Substitutions in a minibinder against a Zn-ribbon OB-fold protein

The target is a Zn-ribbon domain-containing OB-fold protein from Bacillaceae, possibly one domain of a longer chain. Its binding site combines a surface of beta strands with neighboring loops and helices rich in aromatic side chains. All structures and outcomes here come from computation, and no affinity has been measured.

Target sequence: MAEETKIDYGIFQEAKEFWEGVERSEFFIQRCQDCGQYIFYPRAHCPHDMGSLNYERVSGNGRILTYSIVIRTGDPQFTNLTPFVAAVVKLEEGPTLYTRIDVEDPYSITFNQEVEVVFKEQEGRKIPLFKPVNHVS

Starting binder, 63 residues: HREQRELYKRIRKAIEKNPVFSGEMKPILKALLDDDGDVEVDPKNEENLKEMIDAMVEQFGIQ

Here is the predicted structure of the unmutated complex.
């Protein structure tokens, strides 16, 4: 059974709308209907108050809170990607998430750098990554 | 130490339950759990690893 092929509804139902959005190059995250907070990691109920959660399309804009540069790994999935930036990104809507920053020079990354979501094909599926925003004004 | 290693194991389990944690964080967690040198991070960023772990603890509500 190929992992993530057709996403198994029985295990990952809460993530269905997220991954369907990714396939459309759209970024959807949950919002609690009682407290109004946004939740990134799919859940059945709001972790703060057990309220109902609905998906909303959001901008995919955020900032790098912190990061590490992975110089070397024995994992064949990532060996050819090193060096790469593994980062915590804080979305405009509040939640944090873990991602790889899509950048040519990983050493050019700074704290609080503005980033935006991009959707890239990798190993037969589309995945969300984040890239720096170019501020030209 | 053992309490920190148990924390990393709980974070790994939380990532496995949530498919939006695609594979980019797995090498970092493997390095922290396995201690075998299969993964090297930039030494200037090692203190950032603590902040990344703290963010995971907060986000998942891990005790």

The binder has three helices and a short strand that runs along target Ile71 and Arg72. Each step alters the incumbent, the best design so far, and is compared with it.

Once E16P and N18Q are made, the binder is predicted to grip the target more loosely. Binder Glu16, in helix 1, has no consistent contact, and loop residue Asn18 only grazes target Tyr41 and Pro42. The variant cannot be placed reliably. Proline may disrupt the helix, but neither substitution is tested alone, and the starting design stays.

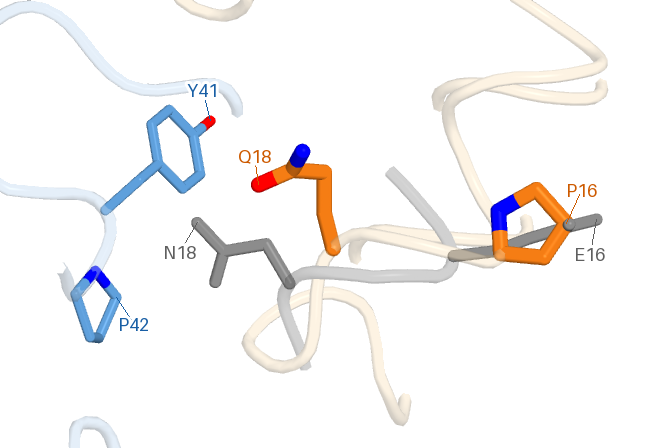
N18Q and E16P near target Tyr41 and Pro42, with old side chains in gray, new ones in orange and target residues in blue. The close-ups each come from a single predicted structure, whose polar contacts are dashed; a bond that most other predictions lack is treated as absent in the text.

Next to the incumbent, the P43W and N45I variant is predicted to bind worse. In binder helix 3, Pro43 makes no lasting contact, while Asn45 rests against target Ser68 and forms a backbone hydrogen bond to it. The variant's placement is uncertain. Large hydrophobic groups may suit this polar spot poorly, and the pair is dropped.

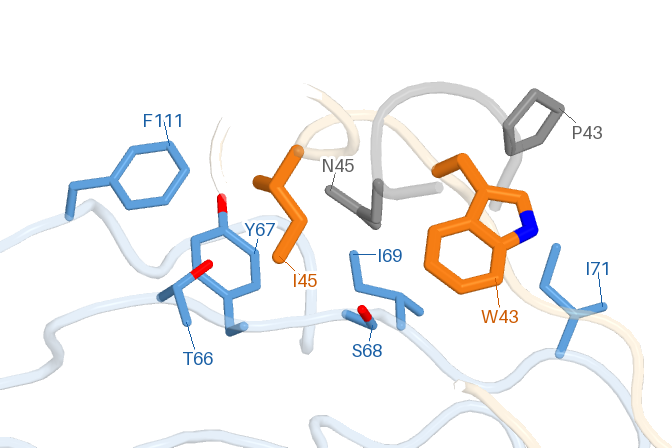
N45I and P43W with target Tyr67, Ser68 and Ile69.

E40F with N48L weakens predicted binding. Glu40, on the binder's strand, pairs its backbone with target Ile71 and Arg72 and forms a salt bridge to Arg72. Asn48, in helix 3, hydrogen-bonds to the backbone of target Tyr67 and touches Phe111. Neither new side chain can make these polar interactions, which may matter, although no dependable complex emerges to show it. Neither is kept.

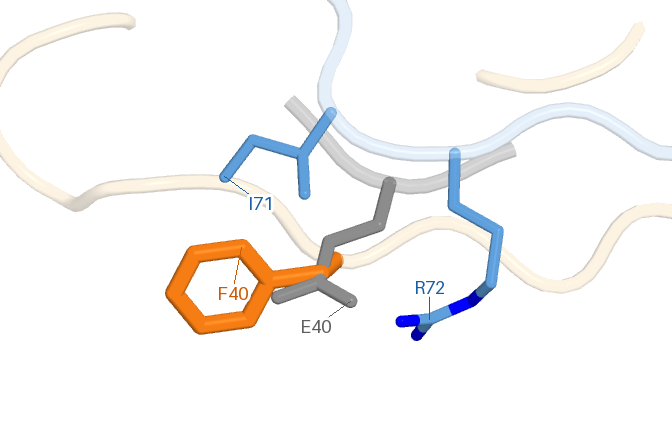
E40F beside target Ile71 and Arg72, with the variant laid onto the earlier pose.

With V20F and F21M, modelled affinity probably sinks below the incumbent's. In the loop after binder helix 1, Val20 nestles among target Phe18, Trp19, Phe40 and Tyr41, while Phe21 meets Tyr41 and Tyr98. The variant has no well-defined position and is discarded. Phenylalanine could overfill the space around Val20, but its effect is not isolated.

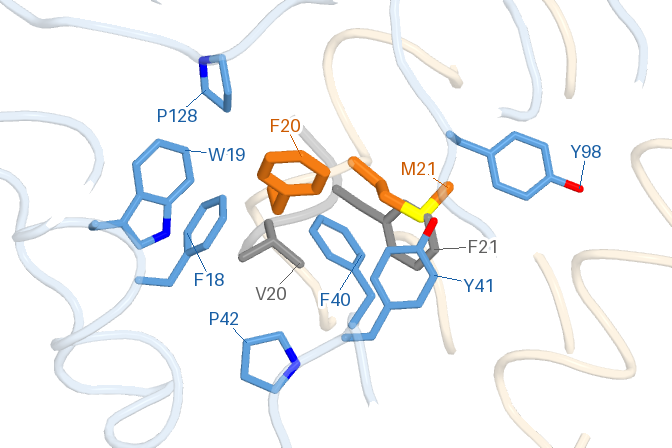
V20F and F21M among target Phe18, Trp19, Phe40, Tyr41 and Tyr98.

In the computational screen, V39Q is predicted to weaken binding. Binder Val39 lies on the strand against target Thr73, and the contacts of Gln39 cannot be established. Beta-branched valine favors strand geometry, so a flexible, polar glutamine may loosen the segment that pairs with the target. Valine stays.

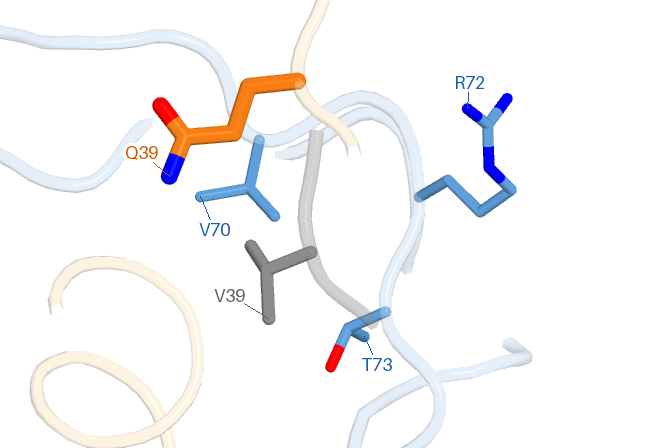
V39Q near target Val70, Arg72 and Thr73, with the variant laid onto the earlier pose.

For the modelled complex, F60V is roughly affinity-neutral. Binder Phe60, in helix 3, leans on target Tyr41, and the smaller valine still reaches it. Elsewhere, binder Glu24 loses packing with target Arg100, as does Asp42 with Ile71. The aromatic ring appears dispensable, but the incumbent is unchanged.

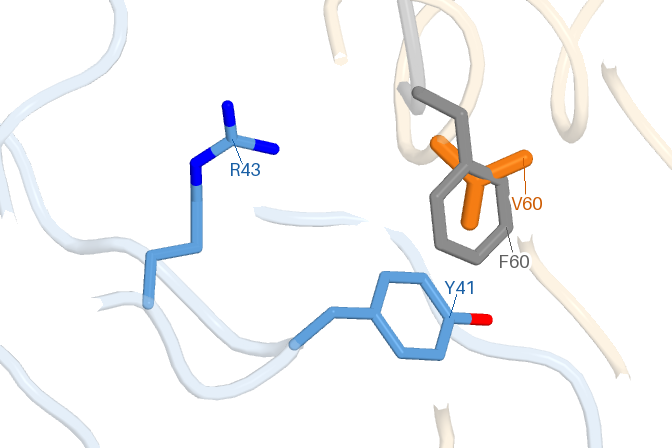
F60V beside target Tyr41 and Arg43.

Once E16R and E51F are made, the binder is expected to hold the target less tightly. The first reverses a charge away from the interface. The second removes the hydrogen bond from binder Glu51, in helix 3, to target Thr66. That loss is a plausible cause, but the variant's orientation is unresolved. Both are set aside.

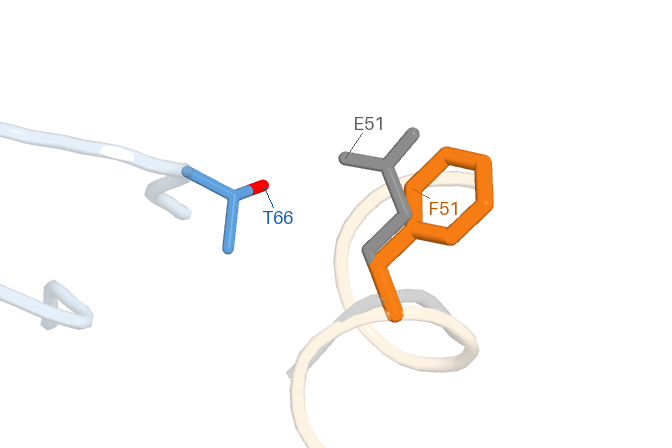
E51F beside target Thr66.

Next to the incumbent, the E40Q variant is predicted to bind about equally well. Binder Gln40 loses the salt bridge to target Arg72 and the packing against Ile71, yet keeps its backbone hydrogen bonds to both. Strand pairing therefore seems to matter more here than charge. Glu40 is retained.

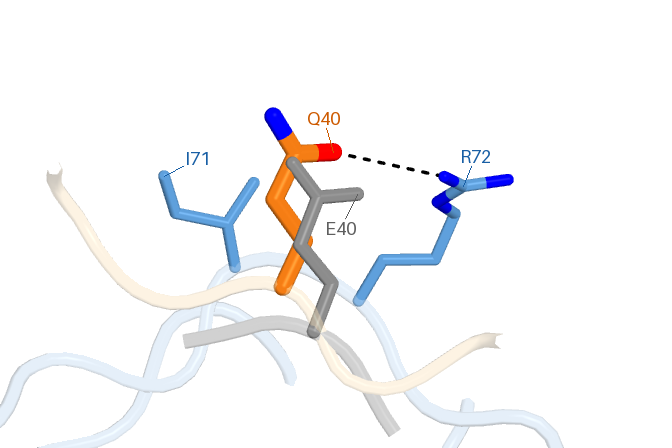
E40Q with target Ile71 and Arg72.

E24K with L49A weakens computed binding. Binder Glu24, in helix 2, touches target Phe78 and forms a salt bridge with Arg100, whereas Leu49, in helix 3, only brushes Ser68. Lysine could repel the arginine, and alanine could weaken the binder's own core. With no trustworthy model of the complex, the cause stays open, and the pair is dropped.

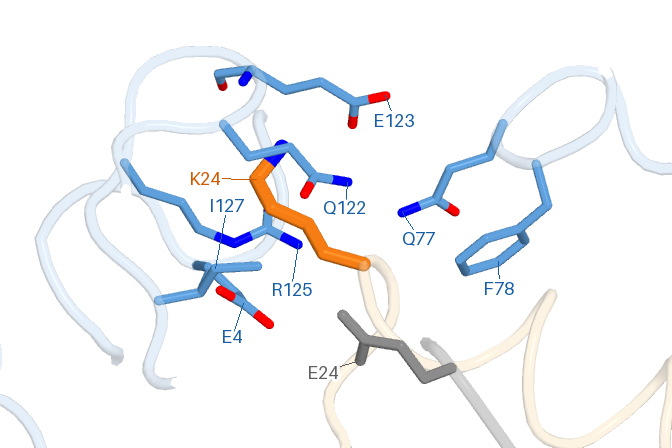
E24K near target Gln77, Phe78 and Gln122, with the variant laid onto the earlier pose.

The E24G variant's predicted affinity probably stays level with the incumbent's. Glycine cannot bridge to target Arg100, which suggests that losing this salt bridge does not by itself explain the previous step. The inference is tentative, because this variant also lacks a reliable placement. Binder Glu24 remains.

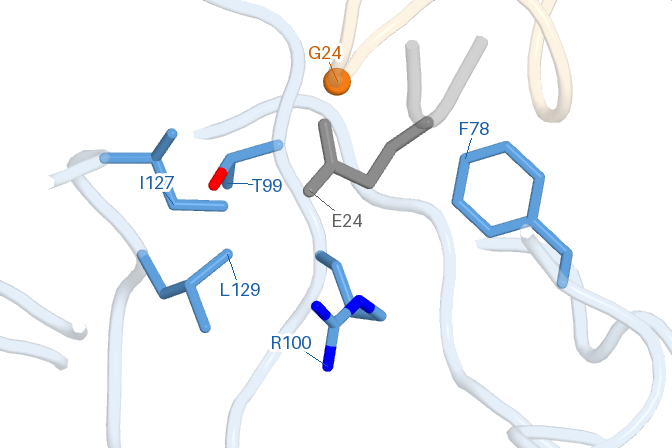
E24G near target Phe78 and Arg100, with the variant laid onto the earlier pose.

In the screen, K17Q with F60I is predicted to leave binding about unchanged. Binder Lys17, in helix 1, skims target Phe12, and glutamine has no regular partner. Binder Ile60 gives up the contact with target Tyr41 and makes a backbone hydrogen bond to Arg43. Position 60 again looks tolerant, and the incumbent stands.

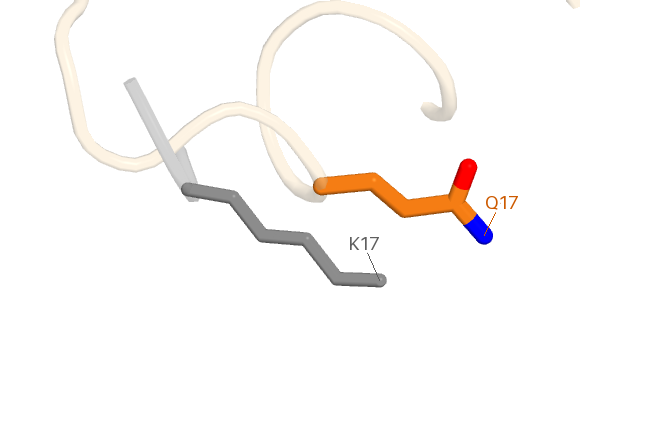
K17Q with the old binder laid onto the new pose, where no target residue is close enough to be drawn.

For the modelled complex, A55I is an affinity-enhancing substitution. Binder Ala55, in helix 3, scarcely reaches target Val88 and Tyr98. Isoleucine settles against Val88, probably filling a hydrophobic gap on the strand surface. Binder Pro19 and Ser22 also gain contacts with target Trp19, while some packing elsewhere is lost. This variant becomes the incumbent.

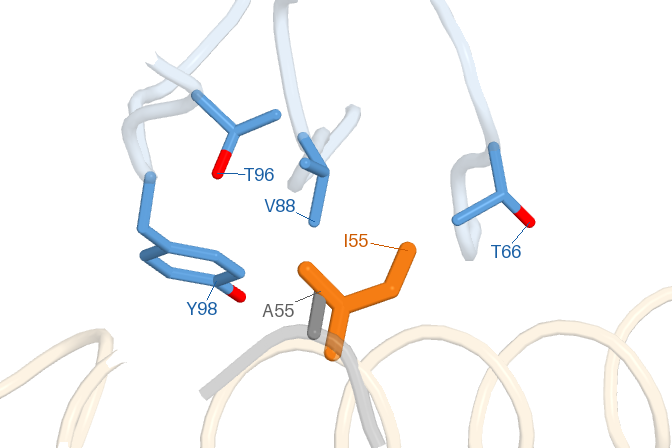
A55I with target Thr66, Val88, Thr96 and Tyr98.

Once N48I and E51D are made, the binder is predicted to grip the target far more loosely. Binder Ile48 cannot reproduce the side-chain hydrogen bond to the backbone of target Tyr67, and the shorter Asp51 may fall short of Thr66. No firm binding geometry is found, and the pair is discarded. Both hydrophobic replacements of Asn48 fare poorly, though each comes with a second substitution.

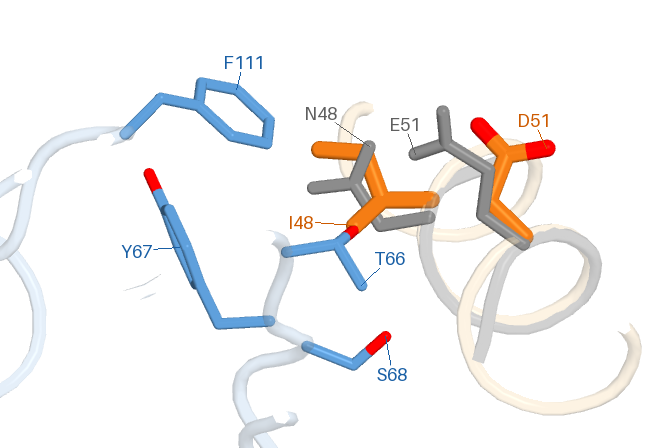
N48I and E51D with target Thr66, Tyr67, Ser68 and Phe111.

Next to the incumbent, the P27K and E51R variant is predicted to bind better. In binder helix 2, Lys27 keeps proline's contact with target Phe78 and adds a hydrogen bond to Gln77. Binder Arg51 still lies against target Thr66, but trades the hydrogen bond to it for one to the backbone of Leu65. Both long side chains can combine nonpolar packing with a polar tip. Their contributions cannot be separated, and both join the incumbent.

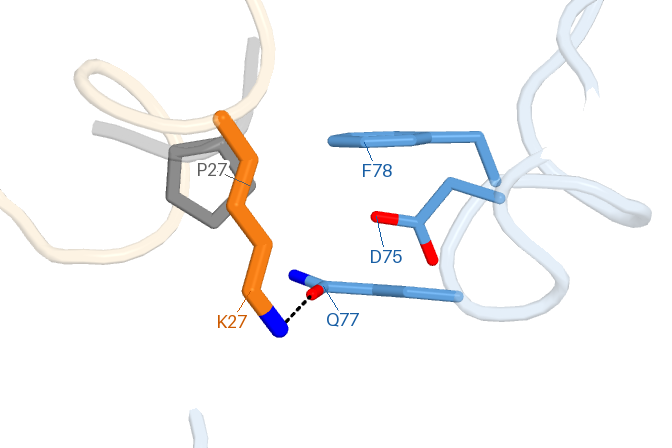
P27K near target Asp75, Gln77 and Phe78.

S22F in the binder weakens predicted binding. Loop residue Ser22 sits against target Ile127, whereas phenylalanine contacts Trp19 instead. Nearby, binder Pro19 loses its backbone hydrogen bond to Trp19 and its packing with Ala15 and Pro42. The bulky ring appears to displace the loop, outweighing contacts gained in helix 2. Serine stays.

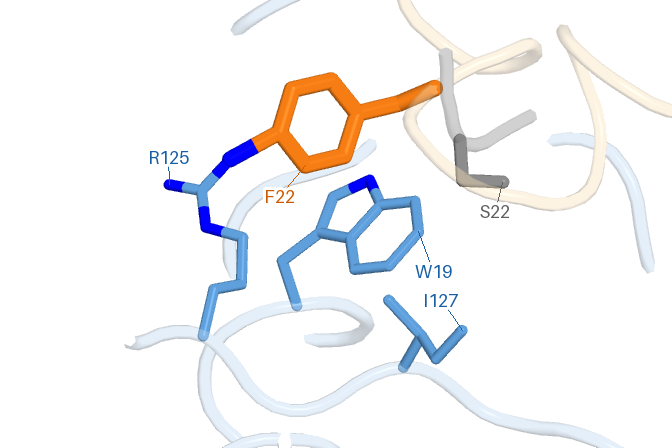
S22F among target Trp19, Arg125 and Ile127.

The M25E variant's computed affinity probably sinks far below the incumbent's. Binder Met25, in helix 2, lies across target Tyr98, Thr99 and Arg100. Glutamate loses these contacts and only grazes Trp19 and Pro128. Despite the nearby arginine, this spot seems to need nonpolar packing, and burying a carboxylate is costly. Methionine is kept.

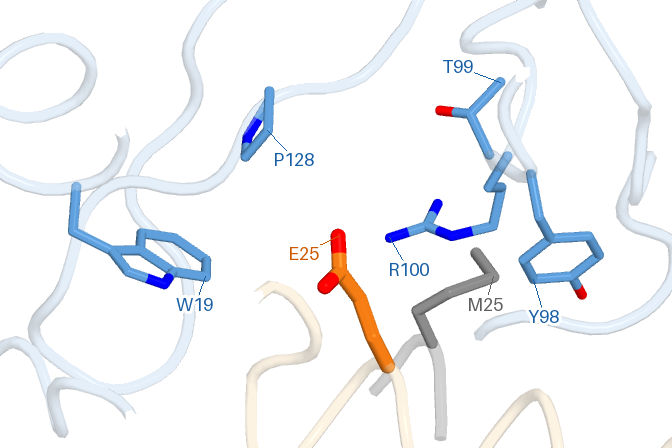
M25E with target Trp19, Tyr98, Thr99, Arg100 and Pro128.

In the screen, D42E with I55L is predicted to strengthen binding. Binder Asp42, just past the strand, pairs its backbone with target Ile69 and touches Ile71. The longer glutamate keeps the pairing and, in place of the Ile71 contact, reaches Tyr107 to pack and hydrogen-bond. Binder Leu55 holds target Val88 but loses the contact that Ile55 makes with Tyr98 in the incumbent. The added reach may explain the gain, though neither substitution is isolated. Both are carried forward.

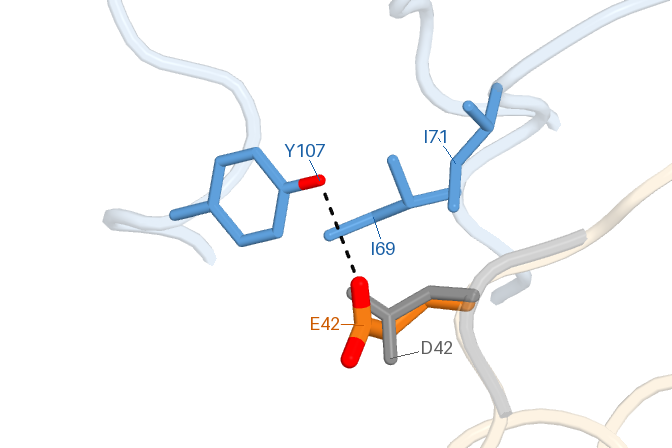
D42E with target Ile69, Ile71 and Tyr107.

For the modelled complex, F21I is an affinity-enhancing substitution. Both side chains at this binder loop position rest on target Tyr41, so the direct contact does not explain the gain. Neighboring Val20 gains target Ala15, and binder Glu24 and Glu42 contact Phe78 and Ile71, respectively, although binder Gln59 loses its hydrogen bond to Thr96. The smaller residue may let the loop seat better, and it is adopted.

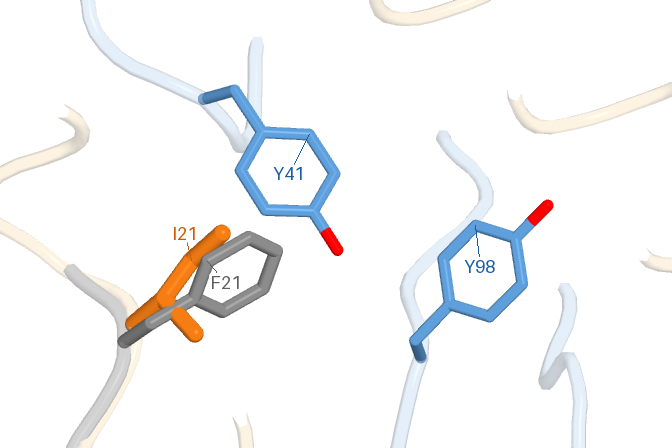
F21I beside target Tyr41 and Tyr98.

The best design overall carries F21I, P27K, D42E, E51R and A55L. It is predicted to bind far better than the starting design, and its interface is modelled with confidence.

Final binder: HREQRELYKRIRKAIEKNPVISGEMKKILKALLDDDGDVEVEPKNEENLKRMIDLMVEQFGIQ

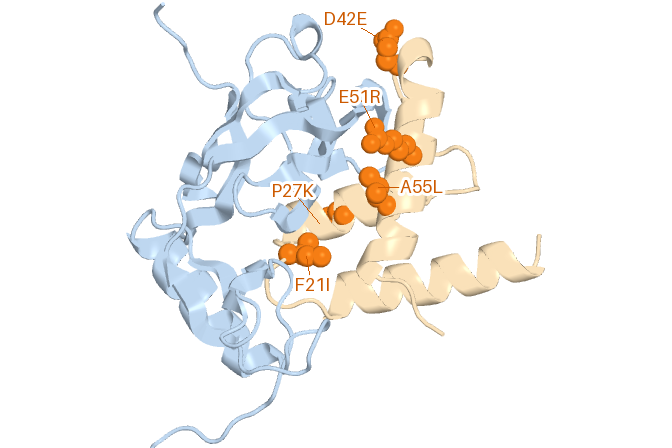
The final complex, with the target in pale blue, the binder in pale orange and side chains that differ from the start as orange spheres.

Against this target, the predictions favor well-fitted nonpolar side chains at the aromatic and strand surfaces. These are binder Val20 and Ile21 at target Tyr41, Met25 and Met52 at Tyr98, and leucine or isoleucine at position 55 against Val88. They also favor backbone pairing from binder residues 38 to 42 along target Ile69 to Gly74, with valine at position 39.

Around this core, the favored side chains make hydrogen bonds: binder Asn48 to the backbone of target Tyr67, Lys27 to Gln77, Glu42 to Tyr107 and Arg51 to the backbone of Leu65. The evidence for each comes from paired substitutions. The ring of binder Phe60 and the salt bridge from Glu40 appear optional, as, less certainly, does the salt bridge from Glu24. The predictions most clearly disfavor an acid at binder position 25, a bulky ring at 22 and glutamine at 39, and they suggest caution with hydrophobic replacements at 45, 48 and 51.